A minibinder against a bS18 alanine N-acetyltransferase

The binder covered a stretch of exposed sheet, a neighbouring helix and flanking loops on the [ribosomal protein bS18]-alanine N-acetyltransferase of an unclassified Elusimicrobiota bacterium. This surface mixed hydrophobic patches with acidic and basic side chains. All structures and outcomes here were computed, and none was measured experimentally.

Target sequence: MNARPARPADLPELLAIERSCPAAPQWSESSLAAGLGSARSRLLVLEDAGRVQGFAALLVVPPEAELTSIVIRPEAQGRGLGRDLLAGAAAEARSSGCSKLSLEVSAANGRALGFYEAAGFKAVGRRPKYYGDGSDAVLMDLGLS

Starting binder: GIRYYKRDVRKGNDLYRLALIYDEDKETVDVIVFPILEGTGQKRFVKEYLVPKDFDLSKIPLN

Predicted starting complex, target first:
């Protein structure tokens, strides 16, 4: 597992990765930098072959953590790197004293739903018509024992 | 201990999550504002504010 805490020197690479992913949020540099400076935030990067291939953002408030973002470069997708990064995020949450990692994802995003289910997340709730496109949010939890 | 509450606020067409983190030992609340991104469920960390416990949350800047 090659996940590590992000450093300020990673910011240019993180922005480039986000820009290369059509479905990813387009965080400003200031938003990513603010996440690095917060005591409640964890920003993890996945390095492979000496390059940052993706990142994950957590909000950590023990005993729970929330996965707020996860992004893998398009050309690096399909190689199990997303699973590795998610495992790193879960490990970070556990080591921070959390017993649960939660997330929210659109019911219309079948690829993401499948990705989280394969990692052991279970649907625990739903917010109807939560997103502006009319799709529901699916609430998913992963137990961290 | 620490207590964590979530409050969703809609302003116009935009949806925001306020993560409200209370520490019983402090007179302040840590407020973290996330715009909620359409269709992906991913959240952008925007700003973190440290405000008094009785602060009027309607006055938290959302942008």
């Amino acid at each position: 597992m090659n996940a590590r805490p992000a450093r300020p020197a990673d910011l240019p690479e993180l922005l480039a990765i986000e820009r290369s992913c059509p479905a990813a949020p387009q965080w400003s540099e200031s938003s990513l930098a603010a996440g690095l400076g917060s005591a409640r935030s964890r920003l993890l990067v996945l390095e492979d072959a000496g390059r940052v291939q993706g990142f994950a953002a957590l909000l950590v408030v023990p005993p729970e953590a929330e996965l707020t973002s996860i992004v893998i470069r398009p050309e690096a997708q399909g190689r199990g790197l997303g699973r590795d990064l998610l495992a790193g995020a879960a490990a970070e949450a556990r080591s921070s004293g959390c017993s649960k990692l939660s997330l929210e994802v659109s019911a219309a995003n079948g690829r993401a739903l499948g990705f989280y289910e394969a990692a052991g997340f279970k649907a625990v709730g739903r917010r109807p018509k939560y997103y502006g496109d009319g799709s529901d949010a699916v609430l998913m939890d992963l137990g961290l024992s | 201990g620490i207590r964590y509450y979530k409050r969703d606020v809609r302003k116009g067409n935009d949806l925001y999550r306020l993560a409200l983190i209370y520490d019983e030992d402090k007179e302040t609340v840590d407020v973290i504002v996330f715009p909620i991104l359409e269709g992906t469920g991913q959240k952008r960390f925007v700003k973190e504010y440290l405000v008094p416990k009785d602060f009027d949350l309607s006055k938290i800047p959302l942008n």

Every substitution was made in the binder, on the current lead, which was initially the starting design.

1. Ala19Met + Phe45Gln changed a second-strand residue that grazed target Leu59 and a fourth-strand ring lying against target Trp27, Ala34, Gly35 and Ser38. The pair came out behind in the prediction. No reliable binding pose emerged, perhaps through loss of the ring, although the larger methionine could also have interfered.

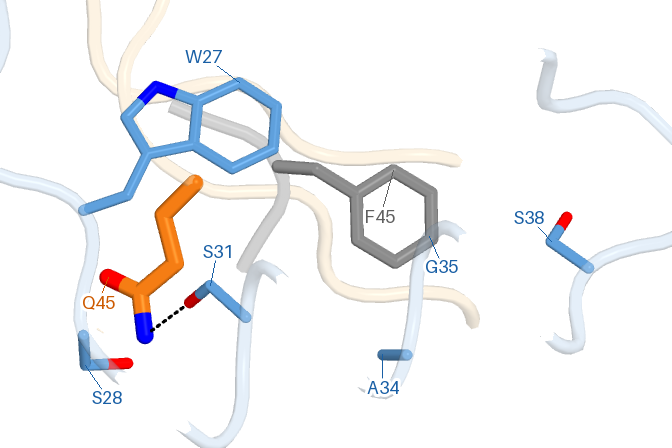
Phe45Gln beside target Trp27, Ala34, Gly35 and Ser38, with the old side chain gray, the new one orange and target residues blue. Here and below, any dashes link polar atoms that lie close in one sampled model; only those that persist from model to model count as bonds in the text.

2. Arg17Ala + Ile32Phe + Glu48Gln came next. Arg17 had paired with target Glu66 and Glu104 and hydrogen-bonded to Tyr130, close to the like-charged Arg127; Ile32 had rested on target Arg40, and Glu48 had hydrogen-bonded to target Ser38. The prediction stayed about level, and the lead was unchanged. Ala17 and Gln48 kept only glancing contacts, but Phe32 also reached target Leu59 and binder Asp8 paired with Arg127, so gains may have offset losses.

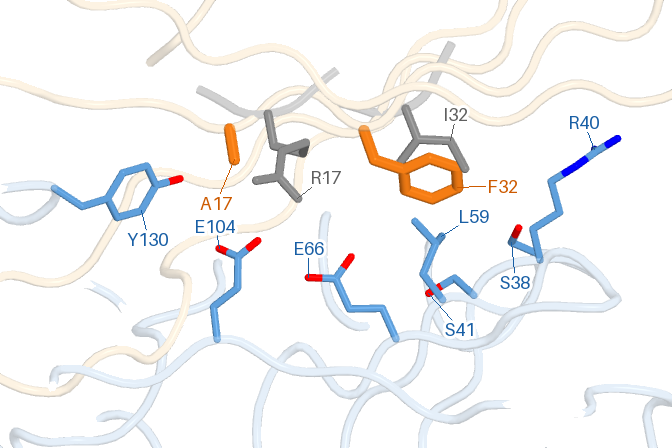
Ile32Phe and Arg17Ala among target Arg40, Leu59, Glu66, Glu104 and Tyr130.

3. Leu37Asn replaced a third-strand side chain that leaned on target Pro25. It came out far ahead in the prediction and became the current lead. Asn37 lay against target Ala24 and Pro25 and hydrogen-bonded to the backbone of Ala23. An amide probably suited this loop because it could engage exposed main chain, which leucine's side chain cannot do.

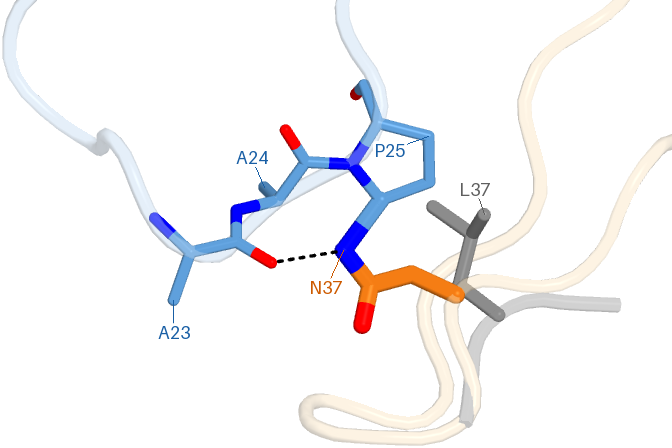
Leu37Asn at target Ala23, Ala24 and Pro25.

4. Lys6Pro + Glu38Ala + Arg44Phe removed three charges. Lys6 had paired with target Glu66 and Glu104, and Glu38 had hydrogen-bonded to the backbone of target Gly132. Arg44 had lain on target Trp27, paired with Glu18 and hydrogen-bonded to Ser69. This variant fell far behind in the prediction, with no dependable pose. Lost polar contacts or a proline disrupting the first strand could each have contributed.

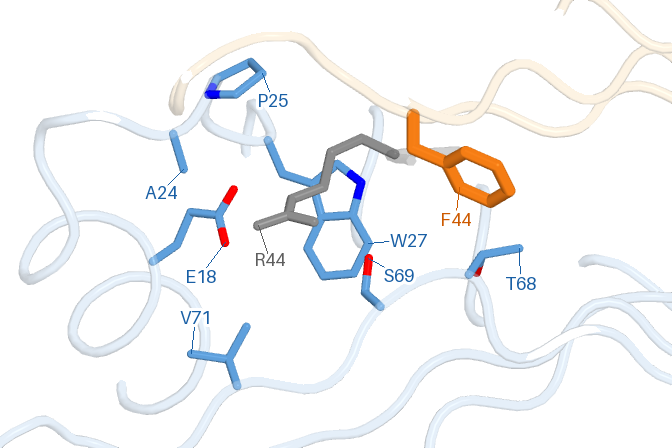
Arg44Phe, with the variant laid onto the earlier design's pose, near target Glu18, Trp27 and Ser69.

5. Arg10Val + Val46Gln + Phe55Tyr altered peripheral binder positions: Arg10 brushed target Tyr130, Val46 brushed target Ser31 and Ala34, and binder Phe55 had no lasting contact. The prediction put the trio ahead, and all three were carried forward. Gln46 made a backbone hydrogen bond to Ser31 and binder Asn37 settled against target Ala23, while Val10 and Tyr55 made no steady contact. The hydrogen bond may have helped, but no substitution was tested alone.

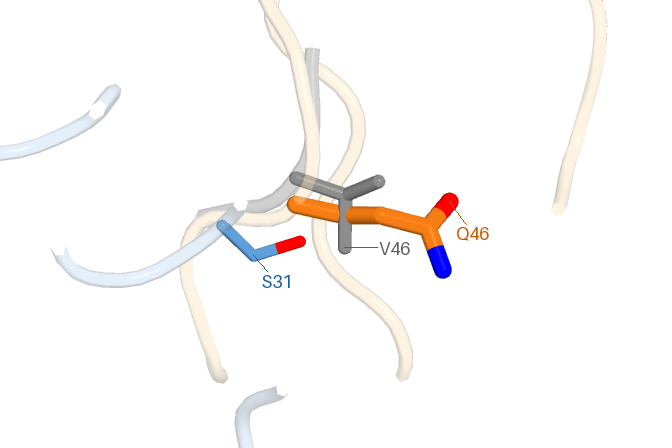
Val46Gln next to target Ser31.

6. Arg17Ile changed the second-strand arginine, which now paired with target Glu104 and hydrogen-bonded to Tyr130. The result was far behind in the prediction. Ile17 only skimmed Tyr130, and binder Pro35 and Ile36 lost their packing on target Pro25 and Tyr130. Losing the polar contacts probably mattered, though alanine had been tolerated in step 2, on an earlier design and with possibly compensating substitutions.

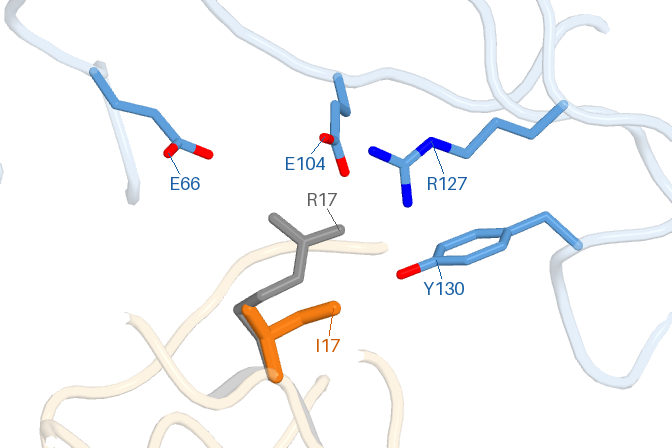
Arg17Ile facing target Glu66, Glu104, Arg127 and Tyr130.

7. Ile21Val + Phe34Leu trimmed hydrophobic residues on the second and third strands, which covered target Arg40 and Val61, and Leu59 and Thr68, respectively. The prediction placed this variant far behind. Val21 kept its partners, but Leu34 hardly reached target Leu59 and Glu66, the binder shifted, and packing on Pro25 and Tyr130 loosened. The smaller side chains may have underfilled the space over the target's sheet.

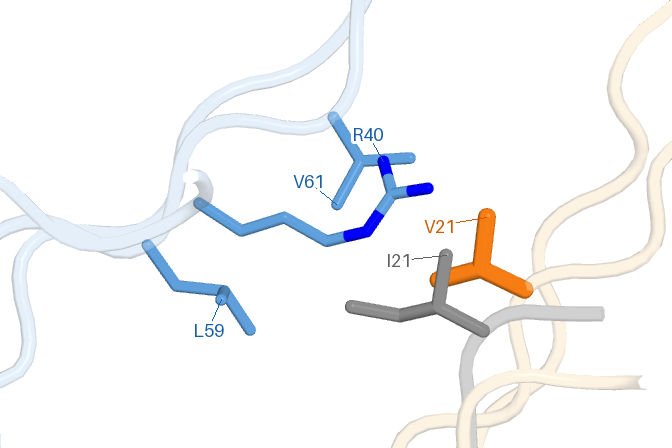
Ile21Val beside target Arg40, Leu59 and Val61.

8. Arg17Lys kept the positive charge at the position that engaged target Glu104 and Tyr130. It came out behind in the prediction. Lys17 paired with target Glu66 instead and made no hydrogen bond to Tyr130, while binder Asp8 paired with target Arg127. Charge alone seemed insufficient; arginine's broad guanidinium group may be better at spanning Glu104 and Tyr130.

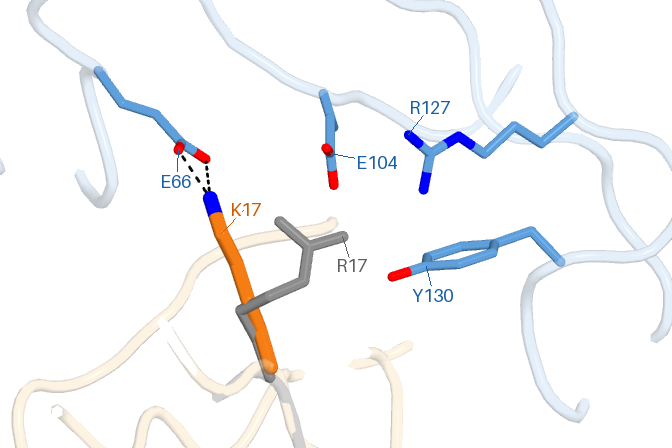
Arg17Lys among target Glu66, Glu104, Arg127 and Tyr130.

9. Phe45Tyr added a hydroxyl to the ring that covered target Ala34, Gly35, Ser38 and Ser41, at a residue whose backbone hydrogen-bonded to Trp27. The prediction was essentially unmoved, so Phe45 stayed. Tyr45 reproduced these contacts, suggesting that either ring fitted, although binder Asp30 lost its salt bridge to target Arg40 and Asn37 left target Ala23.

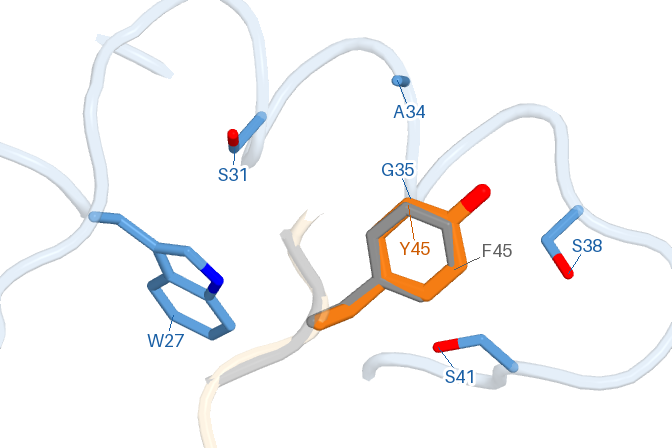
Phe45Tyr against target Trp27, Ala34, Gly35, Ser38 and Ser41.

10. Ile32Glu + Phe45Val put an acid where isoleucine lay on target Arg40 and shortened the side chain over target Ala34 and Gly35. The pair landed far behind in the prediction and found no credible pose. As in step 1, removing the ring was a plausible cause, but the new charge could not be excluded.

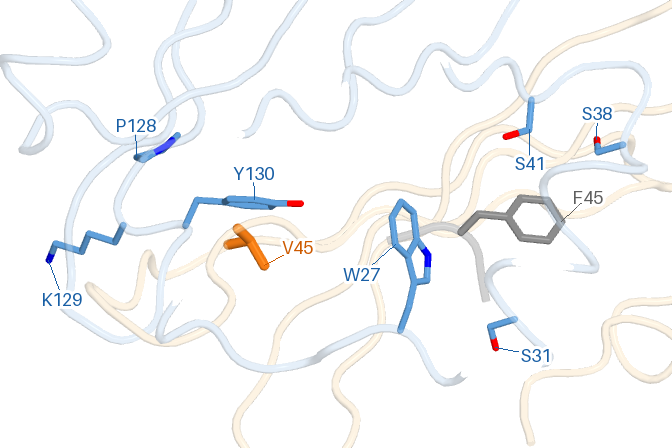
Phe45Val, with the variant laid onto the earlier design's pose, shown with target Trp27, Ser31, Ser38 and Ser41.

11. Arg44Phe, now alone, replaced the fourth-strand arginine that engaged target Glu18, Trp27 and Ser69. In the prediction it trailed the current lead by a wide margin. Phe44 contacted target Ser31 instead, and binder Pro35 and Asn37 lost their hold on the target's Ala23 to Pro25 loop. The site apparently wanted arginine's combination of packing surface, charge and hydrogen-bond donors.

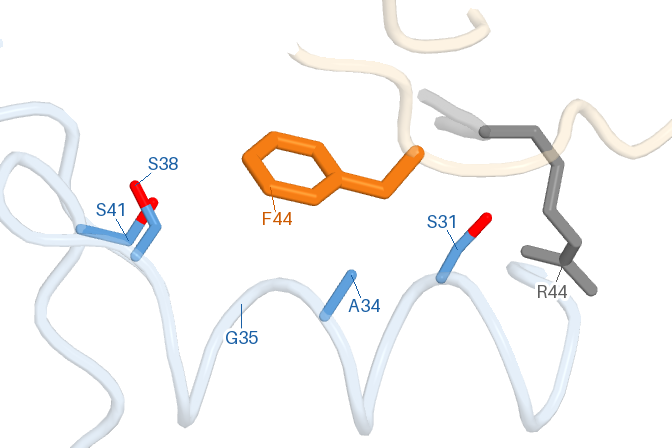
Arg44Phe, with the old binder laid onto the new pose, near target Ser31, Ala34, Gly35 and Ser38.

12. Asn37Glu + Gln46Val changed the amide now hydrogen-bonded to the backbone of target Ala24 and reversed the substitution beside target Ser31. This combination came out far behind in the prediction. Both hydrogen bonds disappeared, as did those from binder Glu38 to target Gly132 and Arg44 to target Ser69. A carboxylate cannot donate a hydrogen bond as an amide does, which may explain part of the drop.

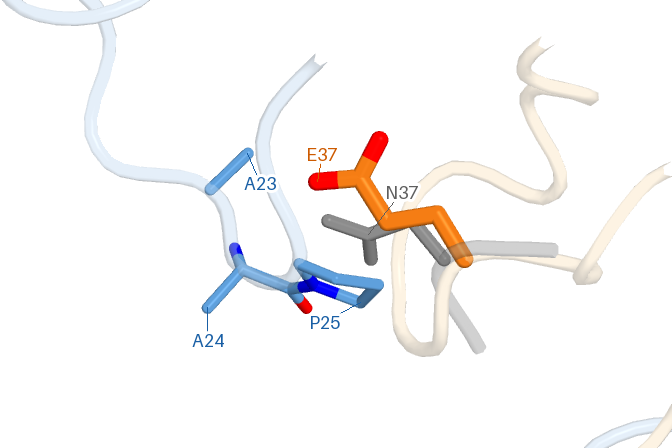
Asn37Glu at target Ala23, Ala24 and Pro25.

13. Lys6Met neutralized the first-strand lysine that paired with target Glu104 near Arg127. The prediction left it far behind, without a trustworthy pose. Methionine is similar in length, so this charged patch probably needed a polar partner.

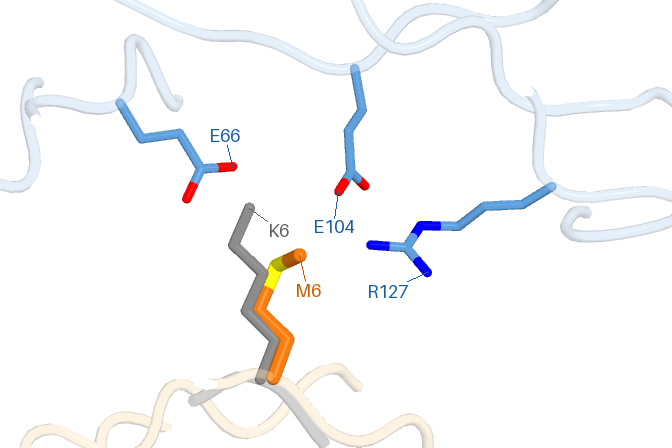
Lys6Met near target Glu66, Glu104 and Arg127.

14. Lys6Asp reversed the charge of the same lysine beside target Glu104 and Arg127. It finished behind in the prediction. Asp6 paired with Arg127, while binder Tyr4 lost its hydrogen bond to target Glu66. Either charge could find a partner here, but the nearby target glutamates probably favored lysine.

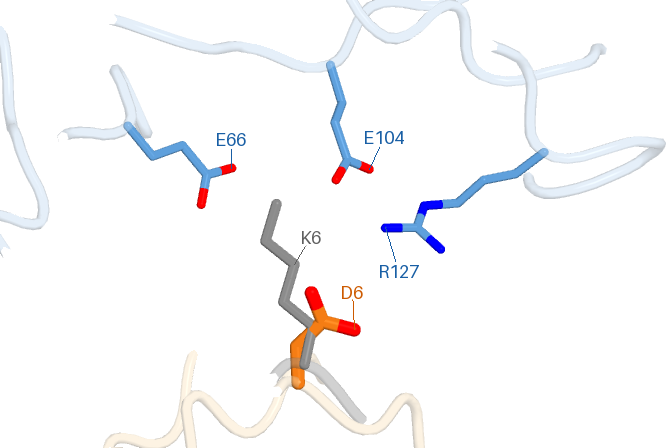
Lys6Asp near target Glu66, Glu104 and Arg127.

15. Val10Arg + Pro35Val restored the arginine at a position without steady contact and replaced a third-strand proline resting on target Pro25. The pair moved ahead in the prediction and became the current lead. Val35 still touched Pro25, Arg10 grazed target Tyr130 and Gly132, and binder Glu38 gained packing on target Tyr131; the contacts of Tyr4 with target Glu66 and Asn37 with target Ala23 lapsed. Valine may have suited the strand better, but the contacts offered no clear explanation.

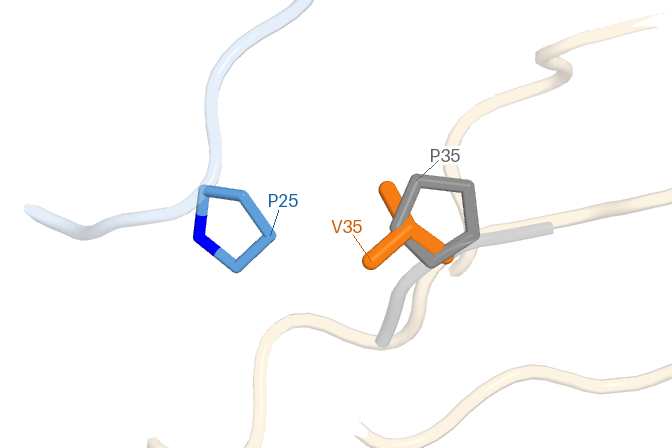
Pro35Val against target Pro25.

16. Asn37His + Phe45Ser changed the amide bonded to target Ala24 and the ring covering target Ala34, Gly35 and Ser41. The prediction ranked them behind the current lead. His37 kept the hydrogen bond and packed along the loop, whereas Ser45 hydrogen-bonded to target Trp27 but gave up the ring's packing. That loss seemed the likelier cause, though it was not isolated.

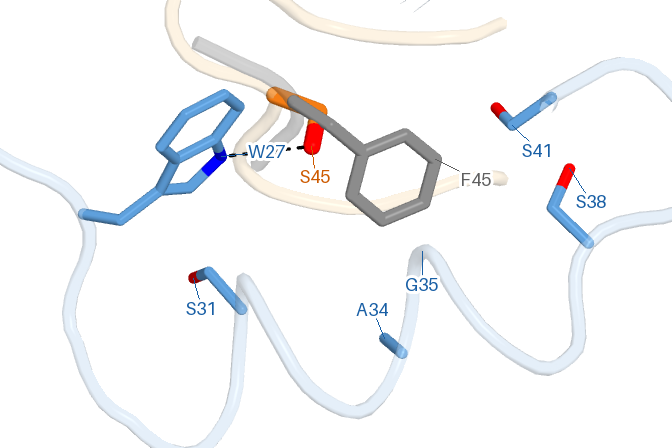
Phe45Ser beside target Trp27, Ala34, Gly35 and Ser41.

The best design came from step 15 and carried Pro35Val + Leu37Asn + Val46Gln + Phe55Tyr. It came out far ahead of the start in the prediction, with a confidently modelled interface.

Final binder: GIRYYKRDVRKGNDLYRLALIYDEDKETVDVIVFVINEGTGQKRFQKEYLVPKDYDLSKIPLN

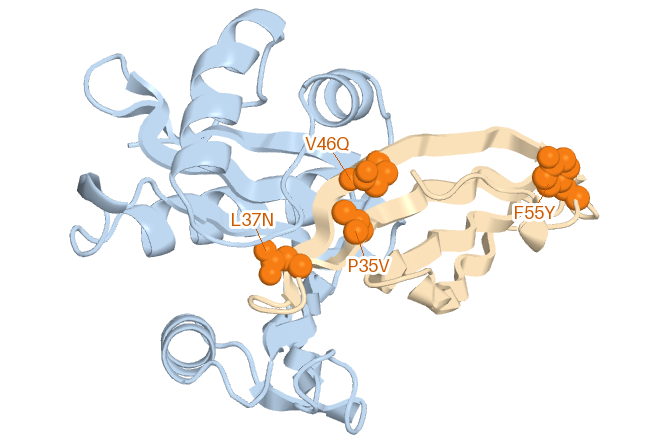
The final complex, with the target pale blue, the binder pale orange and side chains that differ from the start as orange spheres.

The predictions favored a binder whose fourth strand ran along target Thr68 and Ser69, with Lys43 pairing with target Glu66 and Glu104, although that lysine was never varied. The clearest preferences were for asparagine at binder position 37, bonding to the target's loop backbone, and arginine at 44, facing target Glu18 and Trp27. Arg17 and Lys6 were preferred at the charged patch around target Glu104, even though Lys6 showed no salt bridge in the final model.

Evidence from combined substitutions also favored an aromatic ring at binder position 45 over target Ala34 and Gly35, full-sized Ile21 and Phe34 over the target's sheet, and Val35 and Gln46. The changes to avoid, by these predictions, were hydrophobic replacements at 6 or 44, isoleucine or lysine at 17, shrinking the ring positions, and probably an acid at 37.